Target, a lipocalin-like domain-containing protein from Simonsiella muelleri: MVKNFTLLTLFSVLLTACGTPSTSSSNTPKNTRLTESHFLGKWLITEGSTPACQEITTFLPNRTWIISSNKSRTAGIWSFNDKTQKLTMQFTSSNLQANCEGDKLDANDFNQIKGIDAVHAVRVTPQGLFVETLDANGKPNNDSYHLQKLP

Starting binder, a nanobody numbered sequentially along its chain: QVQLQESGGGLVQAGDSLRLSCAASGRSFRLKTLGWFRQAPGKEREFVAGIVRRFNFTHYADFVKGRFTISRDNVKNTVYLQMNSLKPEDTAVYYCAAARKLTVSFIEEKLDYWGQGTQVTVSS

Computed backbone of the complex, before any changes:
Amino acid sequence: MVKNFTLLTLFSVLLTACGTPSTSSSNTPKNTRLTESHFLGKWLITEGSTPACQEITTFLPNRTWIISSNKSRTAGIWSFNDKTQKLTMQFTSSNLQANCEGDKLDANDFNQIKGIDAVHAVRVTPQGLFVETLDANGKPNNDSYHLQKLP
Amino acid sequence: QVQLQESGGGLVQAGDSLRLSCAASGRSFRLKTLGWFRQAPGKEREFVAGIVRRFNFTHYADFVKGRFTISRDNVKNTVYLQMNSLKPEDTAVYYCAAARKLTVSFIEEKLDYWGQGTQVTVSS
Repeated sequence: MVKNFTLLTLFSVLLTACGTPSTSSSNTPKNTRLTESHFLGKWLITEGSTPACQEITTFLPNRTWIISSNKSRTAGIWSFNDKTQKLTMQFTSSNLQANCEGDKLDANDFNQIKGIDAVHAVRVTPQGLFVETLDANGKPNNDSYHLQKLP
Repeated sequence: QVQLQESGGGLVQAGDSLRLSCAASGRSFRLKTLGWFRQAPGKEREFVAGIVRRFNFTHYADFVKGRFTISRDNVKNTVYLQMNSLKPEDTAVYYCAAARKLTVSFIEEKLDYWGQGTQVTVSS
């Protein structure tokens, strides 16, 4: 009789341990190595998009990428380093047209960001990719977003 | 609408560090431009530091001289100002400000939302 209560106590400890691992472990996506081809195509930037107002980034084979939203087109260059697993992007041009929220990037503001390399860590998620901007020391600056693949 | 609430101000000694926080609340926000300003007694409000989403762009006023660092936490919808090597000249009310629109000029007329401010006092 007493030994059965001891086994029930061990089950309670195991349930506590199960809760802790499931809380901390399930979303460590760094296991999948990416290649440049994984990026090619159209992606929805989910943290700025609604069904009525979408922000789309497109990676092209010729190192060109484009952010588009309504009439706005802002383009740049991209590369992915397979060894470091880092995505690098920079802006090169913009049509300076309004996005679907009516926001415009004025020419003086664009000239200040043009040509600046933005380096990112990238991880695979169940929904697509998680992209995290890095500072000059290679540390996350907590400016992150998700990409969901589009047909 | 969006509301900004600063915290973390107080009285410190010269050479100390302090971290200010600015929490954003209200409607769903994806604020593209965030900044810190300060106003010392009898002076005009002045820019301190700014950060722009997605462009890895930060800008600091010249008087910062590497002592302050702006950062953001998108999960908490919070922006921070880490202030190191504080001087009596840093004594001011510190304001958080933000815009939905992208700007890297950080002029007050382009910032749509302002906090109430938090007092920082640096004694010698």

The target site combines acidic residues (Glu55, Glu101, Asp103, Asp106, Asp109, Asp143), a hydrophobic patch (Phe91, Leu105, Ile113) and a polar loop carrying Asn141 and Asn142. The nanobody meets it mainly through CDR2 and CDR3. Every structure and outcome here is a model prediction, not an experimental measurement. Each step makes swaps in the parent, the best binder so far, and is compared with it.

## Step 1: Arg53Gly/Val104Ile

Arg53 in CDR2 forms a salt bridge with target Asp143. Val104 in CDR3 packs against target Asp109 and Gln112, its backbone hydrogen-bonding to Asp109. Here the swaps lower predicted binding, and the parent stays. No reliable pose emerges. Glycine may loosen CDR2, or isoleucine may crowd its neighbours.

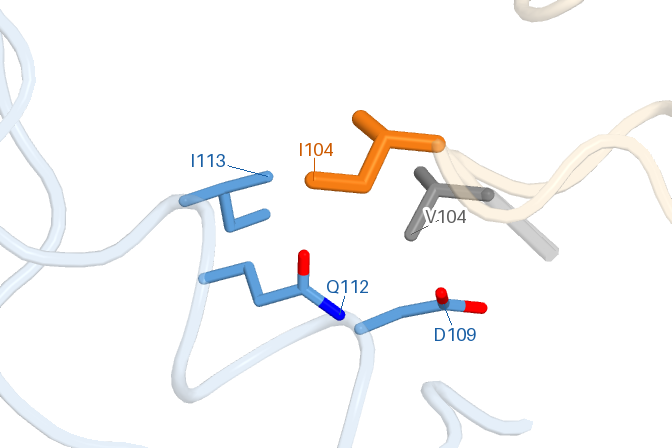
Val104Ile beside target Asp109, Gln112 and Ile113, with the old side chain gray, the new one orange and target residues blue. Dashes in these pictures mark polar contacts in a single prediction; the description keeps to bonds found in a majority of the models.

## Step 2: Arg54Lys/Val104Leu

Arg54 in CDR2 contacts target Ile45 and Tyr145, pairs with Glu55 and makes a backbone hydrogen bond to Asp143. Val104 rests on the target's Asp109 helix. Incorporating these swaps is expected to reduce affinity. The complex again cannot be placed with confidence. Both failures enlarge Val104, which suggests limited room, though neither isolates it.

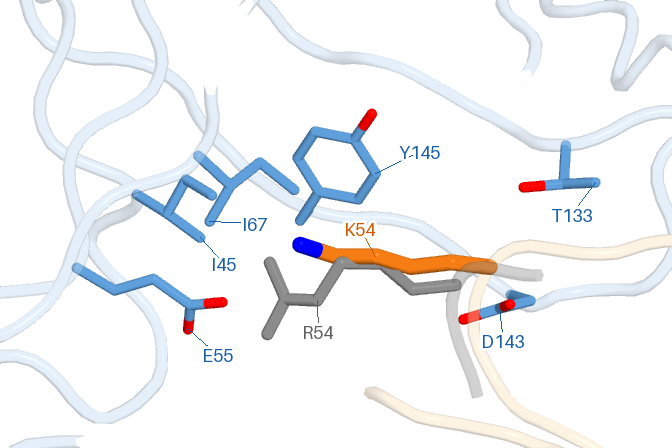
Arg54Lys with target Ile45, Glu55, Asp143 and Tyr145.

## Step 3: Phe55Ile/Lys101Val

Phe55 in CDR2 lies against target Phe91 and Ile113, while Lys101 in CDR3 grazes target Asp103. With this pair, predicted binding improves, and the design becomes the parent. Ile55 keeps the same partners, and Val101 brushes target Lys104. A compact hydrophobe may fit the patch better, but either swap could be responsible.

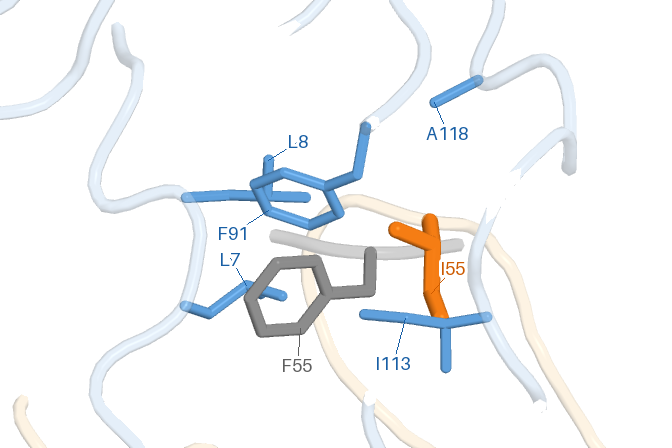
Phe55Ile with target Phe91, Ile113 and Ala118.

## Step 4: Arg54Ile/Leu102Phe

In the new parent, Arg54 contacts target Tyr145 and retains its backbone bond to Asp143. Leu102 in CDR3 only skims target Asp109 and Ile113. Here the swaps keep computed binding about steady, so neither is retained. Phe102 reaches target Phe91, Leu105 and Ile113, while Ile54 keeps only the backbone bond. Gains and losses may cancel.

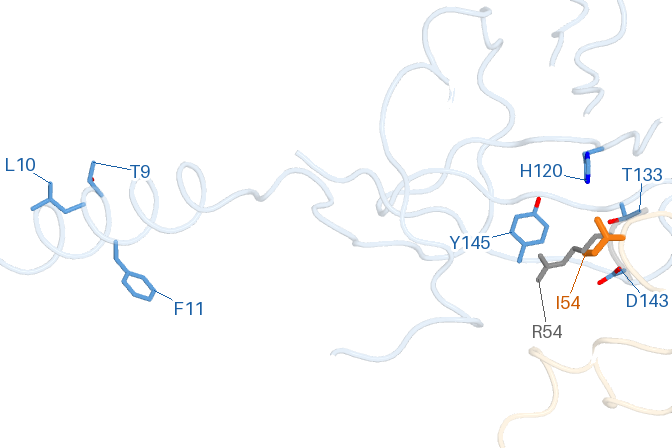
Arg54Ile with target His120, Thr133, Asp143 and Tyr145.

## Step 5: Arg54Thr/Asn56Asp

Arg54 holds target Asp143 and Tyr145. Asn56 in CDR2 hydrogen-bonds to target Asn141 and the Leu134 backbone. Incorporating this pair leaves expected affinity roughly unaltered, and the parent stands. The pose shifts, but Thr54 preserves the backbone bond, and Asp56 bonds to target Asn141 and the Ala136 backbone. A small polar side chain seems sufficient at binder position 56.

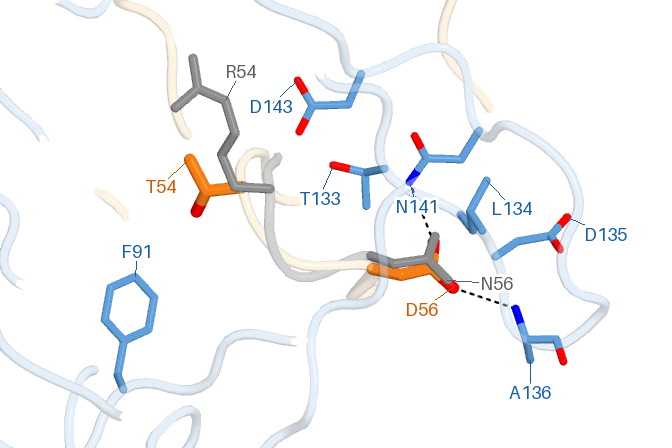
Arg54Thr/Asn56Asp with target Leu134, Ala136, Asn141 and Asp143.

## Step 6: Thr103Val/Ser105Lys

In CDR3, Thr103 hydrogen-bonds to target Asp109, which Ser105 only just reaches. Under these swaps, modelled binding suffers, and both are dropped. Val103 lacks the hydroxyl for that bond, although Lys105 gains one through its backbone. Binder Arg53 and Asn56 also lose contacts, so the cost may lie in the combination's wider effects.

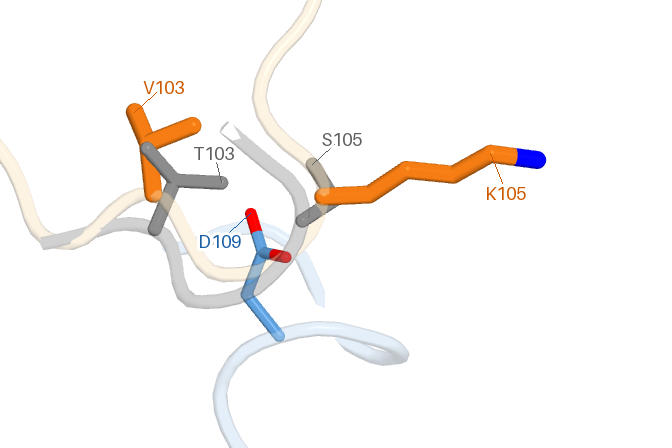
Thr103Val/Ser105Lys beside target Asp109.

## Step 7: Leu102Trp/Ser105Asn

Leu102 lightly touches target Asp109 and Ile113, and Ser105 grazes Asp109. Here the pair holds predicted binding about level and is not kept. Trp102 covers target Phe91, Leu105 and Ile113, and Asn105 bonds to Gln112, but binder Val104 loses its backbone bond to Asp109. The patch apparently accommodates a large ring without clearly rewarding it.

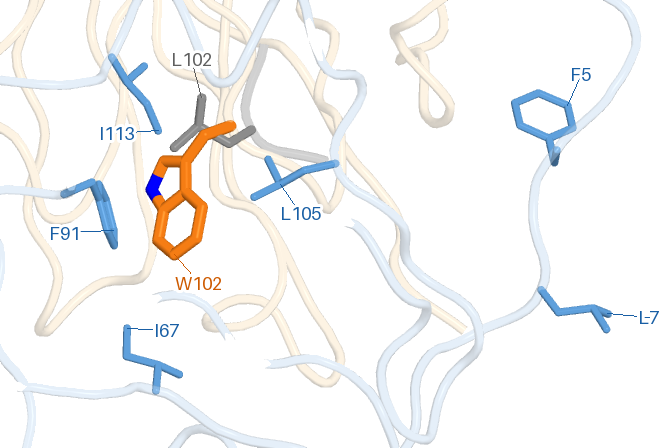
Leu102Trp with target Phe91, Leu105 and Ile113.

## Step 8: Arg54Ser/Asn56Ile

Arg54 contacts target Asp143 and Tyr145, and Asn56 bonds to target Leu134 and Asn141. Incorporating these swaps is predicted to reduce affinity, so the parent remains. Ser54 keeps the backbone bond, while Ile56 merely rests against target Leu134 and Asp135. Since binder position 54 has tolerated isoleucine and threonine, the lost Asn56 hydrogen bonds are the likelier cause.

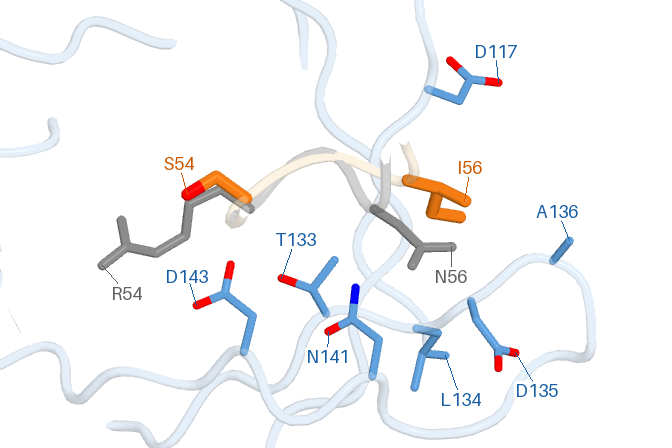
Arg54Ser/Asn56Ile with target Leu134, Asp135, Asn141 and Asp143.

## Step 9: Leu102Phe/Lys110Asn

Leu102 sits at the edge of the hydrophobic patch. Lys110 in CDR3 forms salt bridges with target Asp106 and Asp109. For this pair, computed binding suffers badly, and it is discarded. Phe102 contacts target Phe91 and Ile113, but the short, neutral Asn110 hardly reaches either aspartate. Phe102 was tolerated in step 4, which points to the lost salt bridges.

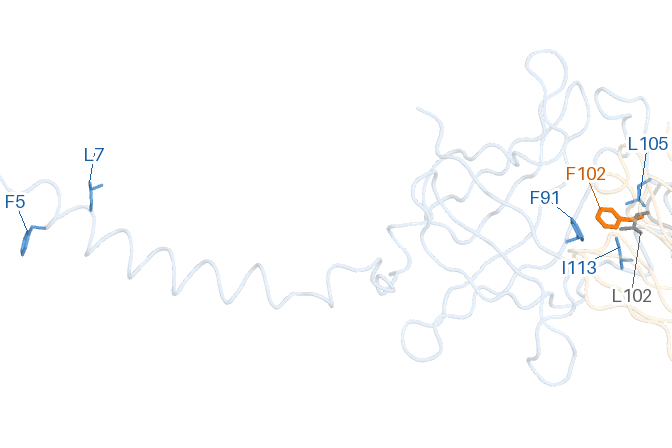
Leu102Phe with target Phe91, Leu105 and Ile113.

## Step 10: Leu102Ser/Thr103Lys

Leu102 skims target Asp109 and Ile113, and Thr103 bonds to Asp109. Here the swaps lower modelled binding and are set aside. The pose moves, Ser102 makes only glancing contacts, and Lys103 lies against target Asp109 without a salt bridge. Serine probably suits the hydrophobic patch poorly, though lysine may share the blame.

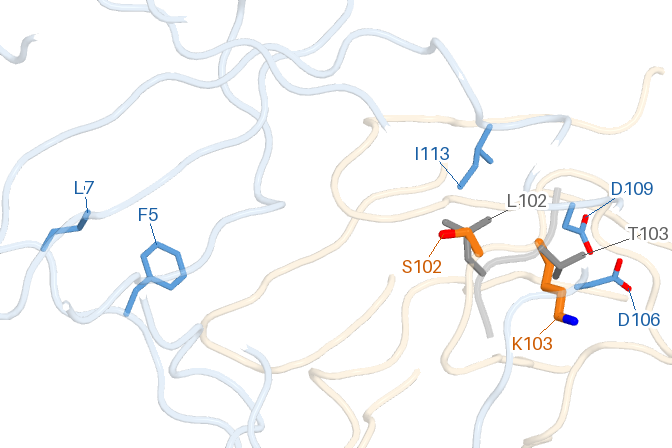
Leu102Ser/Thr103Lys with target Asp106, Asp109 and Ile113.

## Step 11: Phe57Leu/Ser105Lys

Phe57 in CDR2 leans on target Ile116, and Ser105 brushes target Asp109. Incorporating the pair barely alters predicted affinity, leaving the parent in place. Leu57 has no lasting partner, Lys105 grazes target Asn108 and Asp109, and binder framework Arg72 gains a bond to the target's Asn142 backbone. The Phe57 ring looks dispensable.

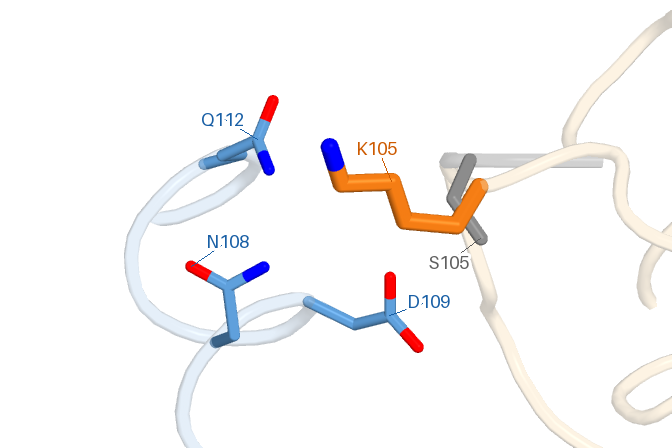
Ser105Lys with target Asn108, Asp109 and Gln112.

## Step 12: Arg30Thr/Arg100Tyr

Arg30 in CDR1 bonds to the target's Gly48 backbone and pairs with target Glu101. Arg100 in CDR3 forms salt bridges with target Glu101 and Asp103. With these swaps, expected binding suffers severely, and neither is kept. The pose shifts, Thr30 loses steady contact, and Tyr100 scarcely meets target Asp103. This acidic loop probably needs positive partners, though the arginines' shares cannot be separated.

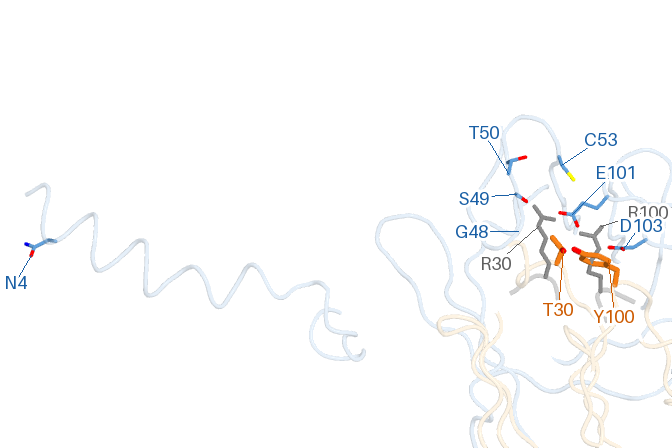
Arg30Thr/Arg100Tyr with target Gly48, Glu101 and Asp103.

## Step 13: Ile55Tyr/Val101Tyr

Ile55 packs against target Phe91 and Ile113, and Val101 brushes target Lys104. Here the swaps sharply lower predicted binding, so the parent stays. Tyr55 keeps those partners and Tyr101 grazes target Gly102, but the binder shifts, breaking its Asn56 bond to target Asn141 and its Arg100 bridge to target Glu101. The added bulk may push it out of register.

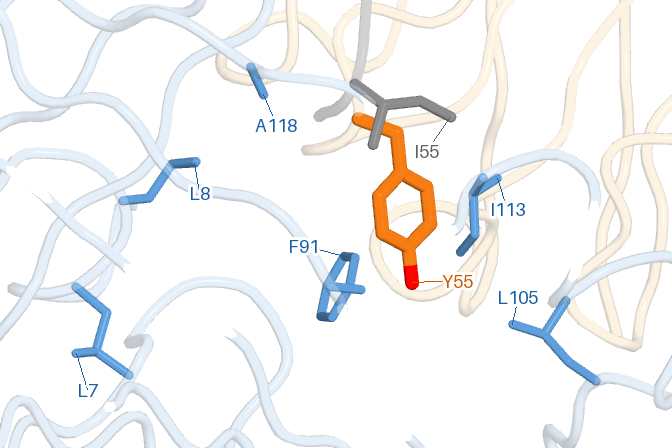
Ile55Tyr with target Phe91, Leu105, Ile113 and Ala118.

## Step 14: Arg53Glu/Val104Glu

Arg53 pairs with target Asp143. Val104 contacts target Gln112 and Ile113, its backbone bonded to Asp109. Incorporating these swaps greatly reduces computed affinity, and they are dropped. No dependable pose is found. Each glutamate would face a target aspartate, making charge repulsion a plausible cause.

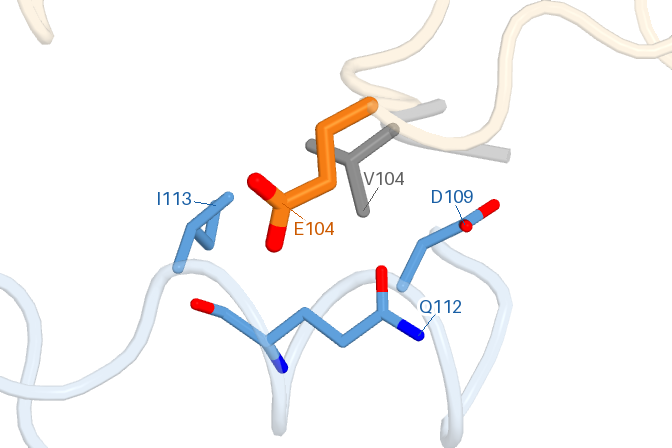
Val104Glu with target Asp109, Gln112 and Ile113.

## Step 15: Arg27Tyr/Asn56Phe

Arg27 in CDR1 forms a salt bridge with target Glu101, and Asn56 bonds to target Leu134 and Asn141. For these swaps, modelled binding suffers, and the parent stands. Tyr27 has no stable contact. In a shifted pose, Phe56 nestles among target Trp65, Met89, Phe91, Ala118, His120 and Tyr145. This extensive packing apparently fails to repay the lost polar contacts.

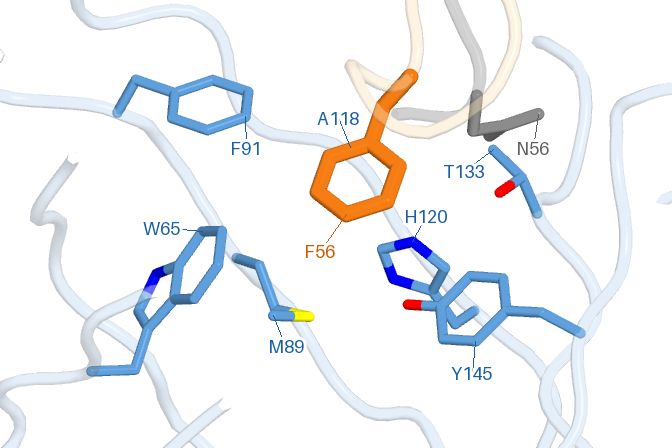
Asn56Phe with target Trp65, Met89, Phe91, His120 and Tyr145, the old binder laid onto the new pose.

## Step 16: Arg53Leu/Thr103Val

Arg53 packs and pairs with target Asp143, while Thr103 hydrogen-bonds to target Asp109. Here the swaps raise predicted binding and are carried forward. Leu53 still lies against Asp143, Val103 just grazes Asp109, and binder Arg72 gains backbone hydrogen bonds with target Asn142. CDR2 may settle more favorably, but the contacts do not fully explain the gain. Val103 also appeared in step 6, so its effect may depend on context.

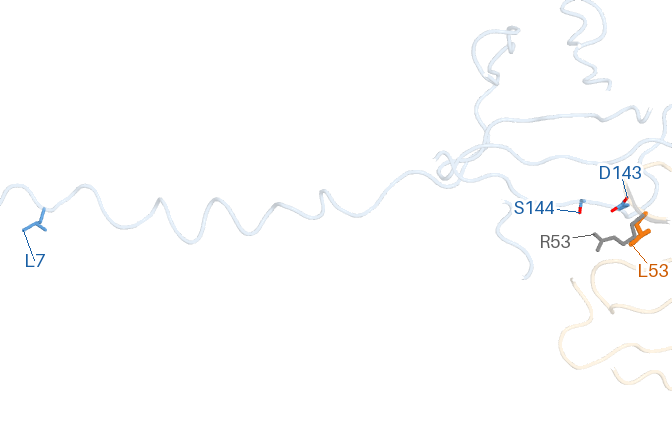
Arg53Leu with target Asp143 and Ser144.

## The design and its target

The best design carries Arg53Leu/Phe55Ile/Lys101Val/Thr103Val. It is predicted to bind far better than the start, with a confidently modelled interface.

Its sequence: QVQLQESGGGLVQAGDSLRLSCAASGRSFRLKTLGWFRQAPGKEREFVAGIVLRINFTHYADFVKGRFTISRDNVKNTVYLQMNSLKPEDTAVYYCAAARVLVVSFIEEKLDYWGQGTQVTVSS

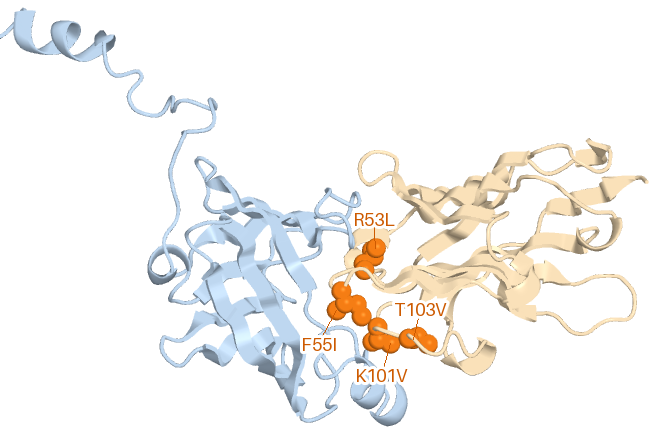
The whole final complex, target pale blue and binder pale orange, with side chains that differ from the start as orange spheres.

Because every swap came paired, individual preferences remain inferences. The predictions favor positive charge facing the target's acidic loops: binder Arg30 and Arg100, supported by Arg27, at target Glu101 and Asp103, and binder Lys110 at target Asp106 and Asp109. On the hydrophobic patch around target Phe91 and Ile113, they favor compact Ile55 and a hydrophobe at binder position 102, where leucine suffices. Binder Val104 is best left against the target helix.

Binder position 56 favors a small hydrogen-bonding side chain for target Asn141. Position 54 holds target Asp143 through its backbone and tolerates some variation, while position 53 can trade its salt bridge for leucine. The predictions argue against removing the charges at binder positions 30, 100 and 110, adding glutamates at 53 and 104, placing tyrosines at 55 and 101, or making 56 hydrophobic.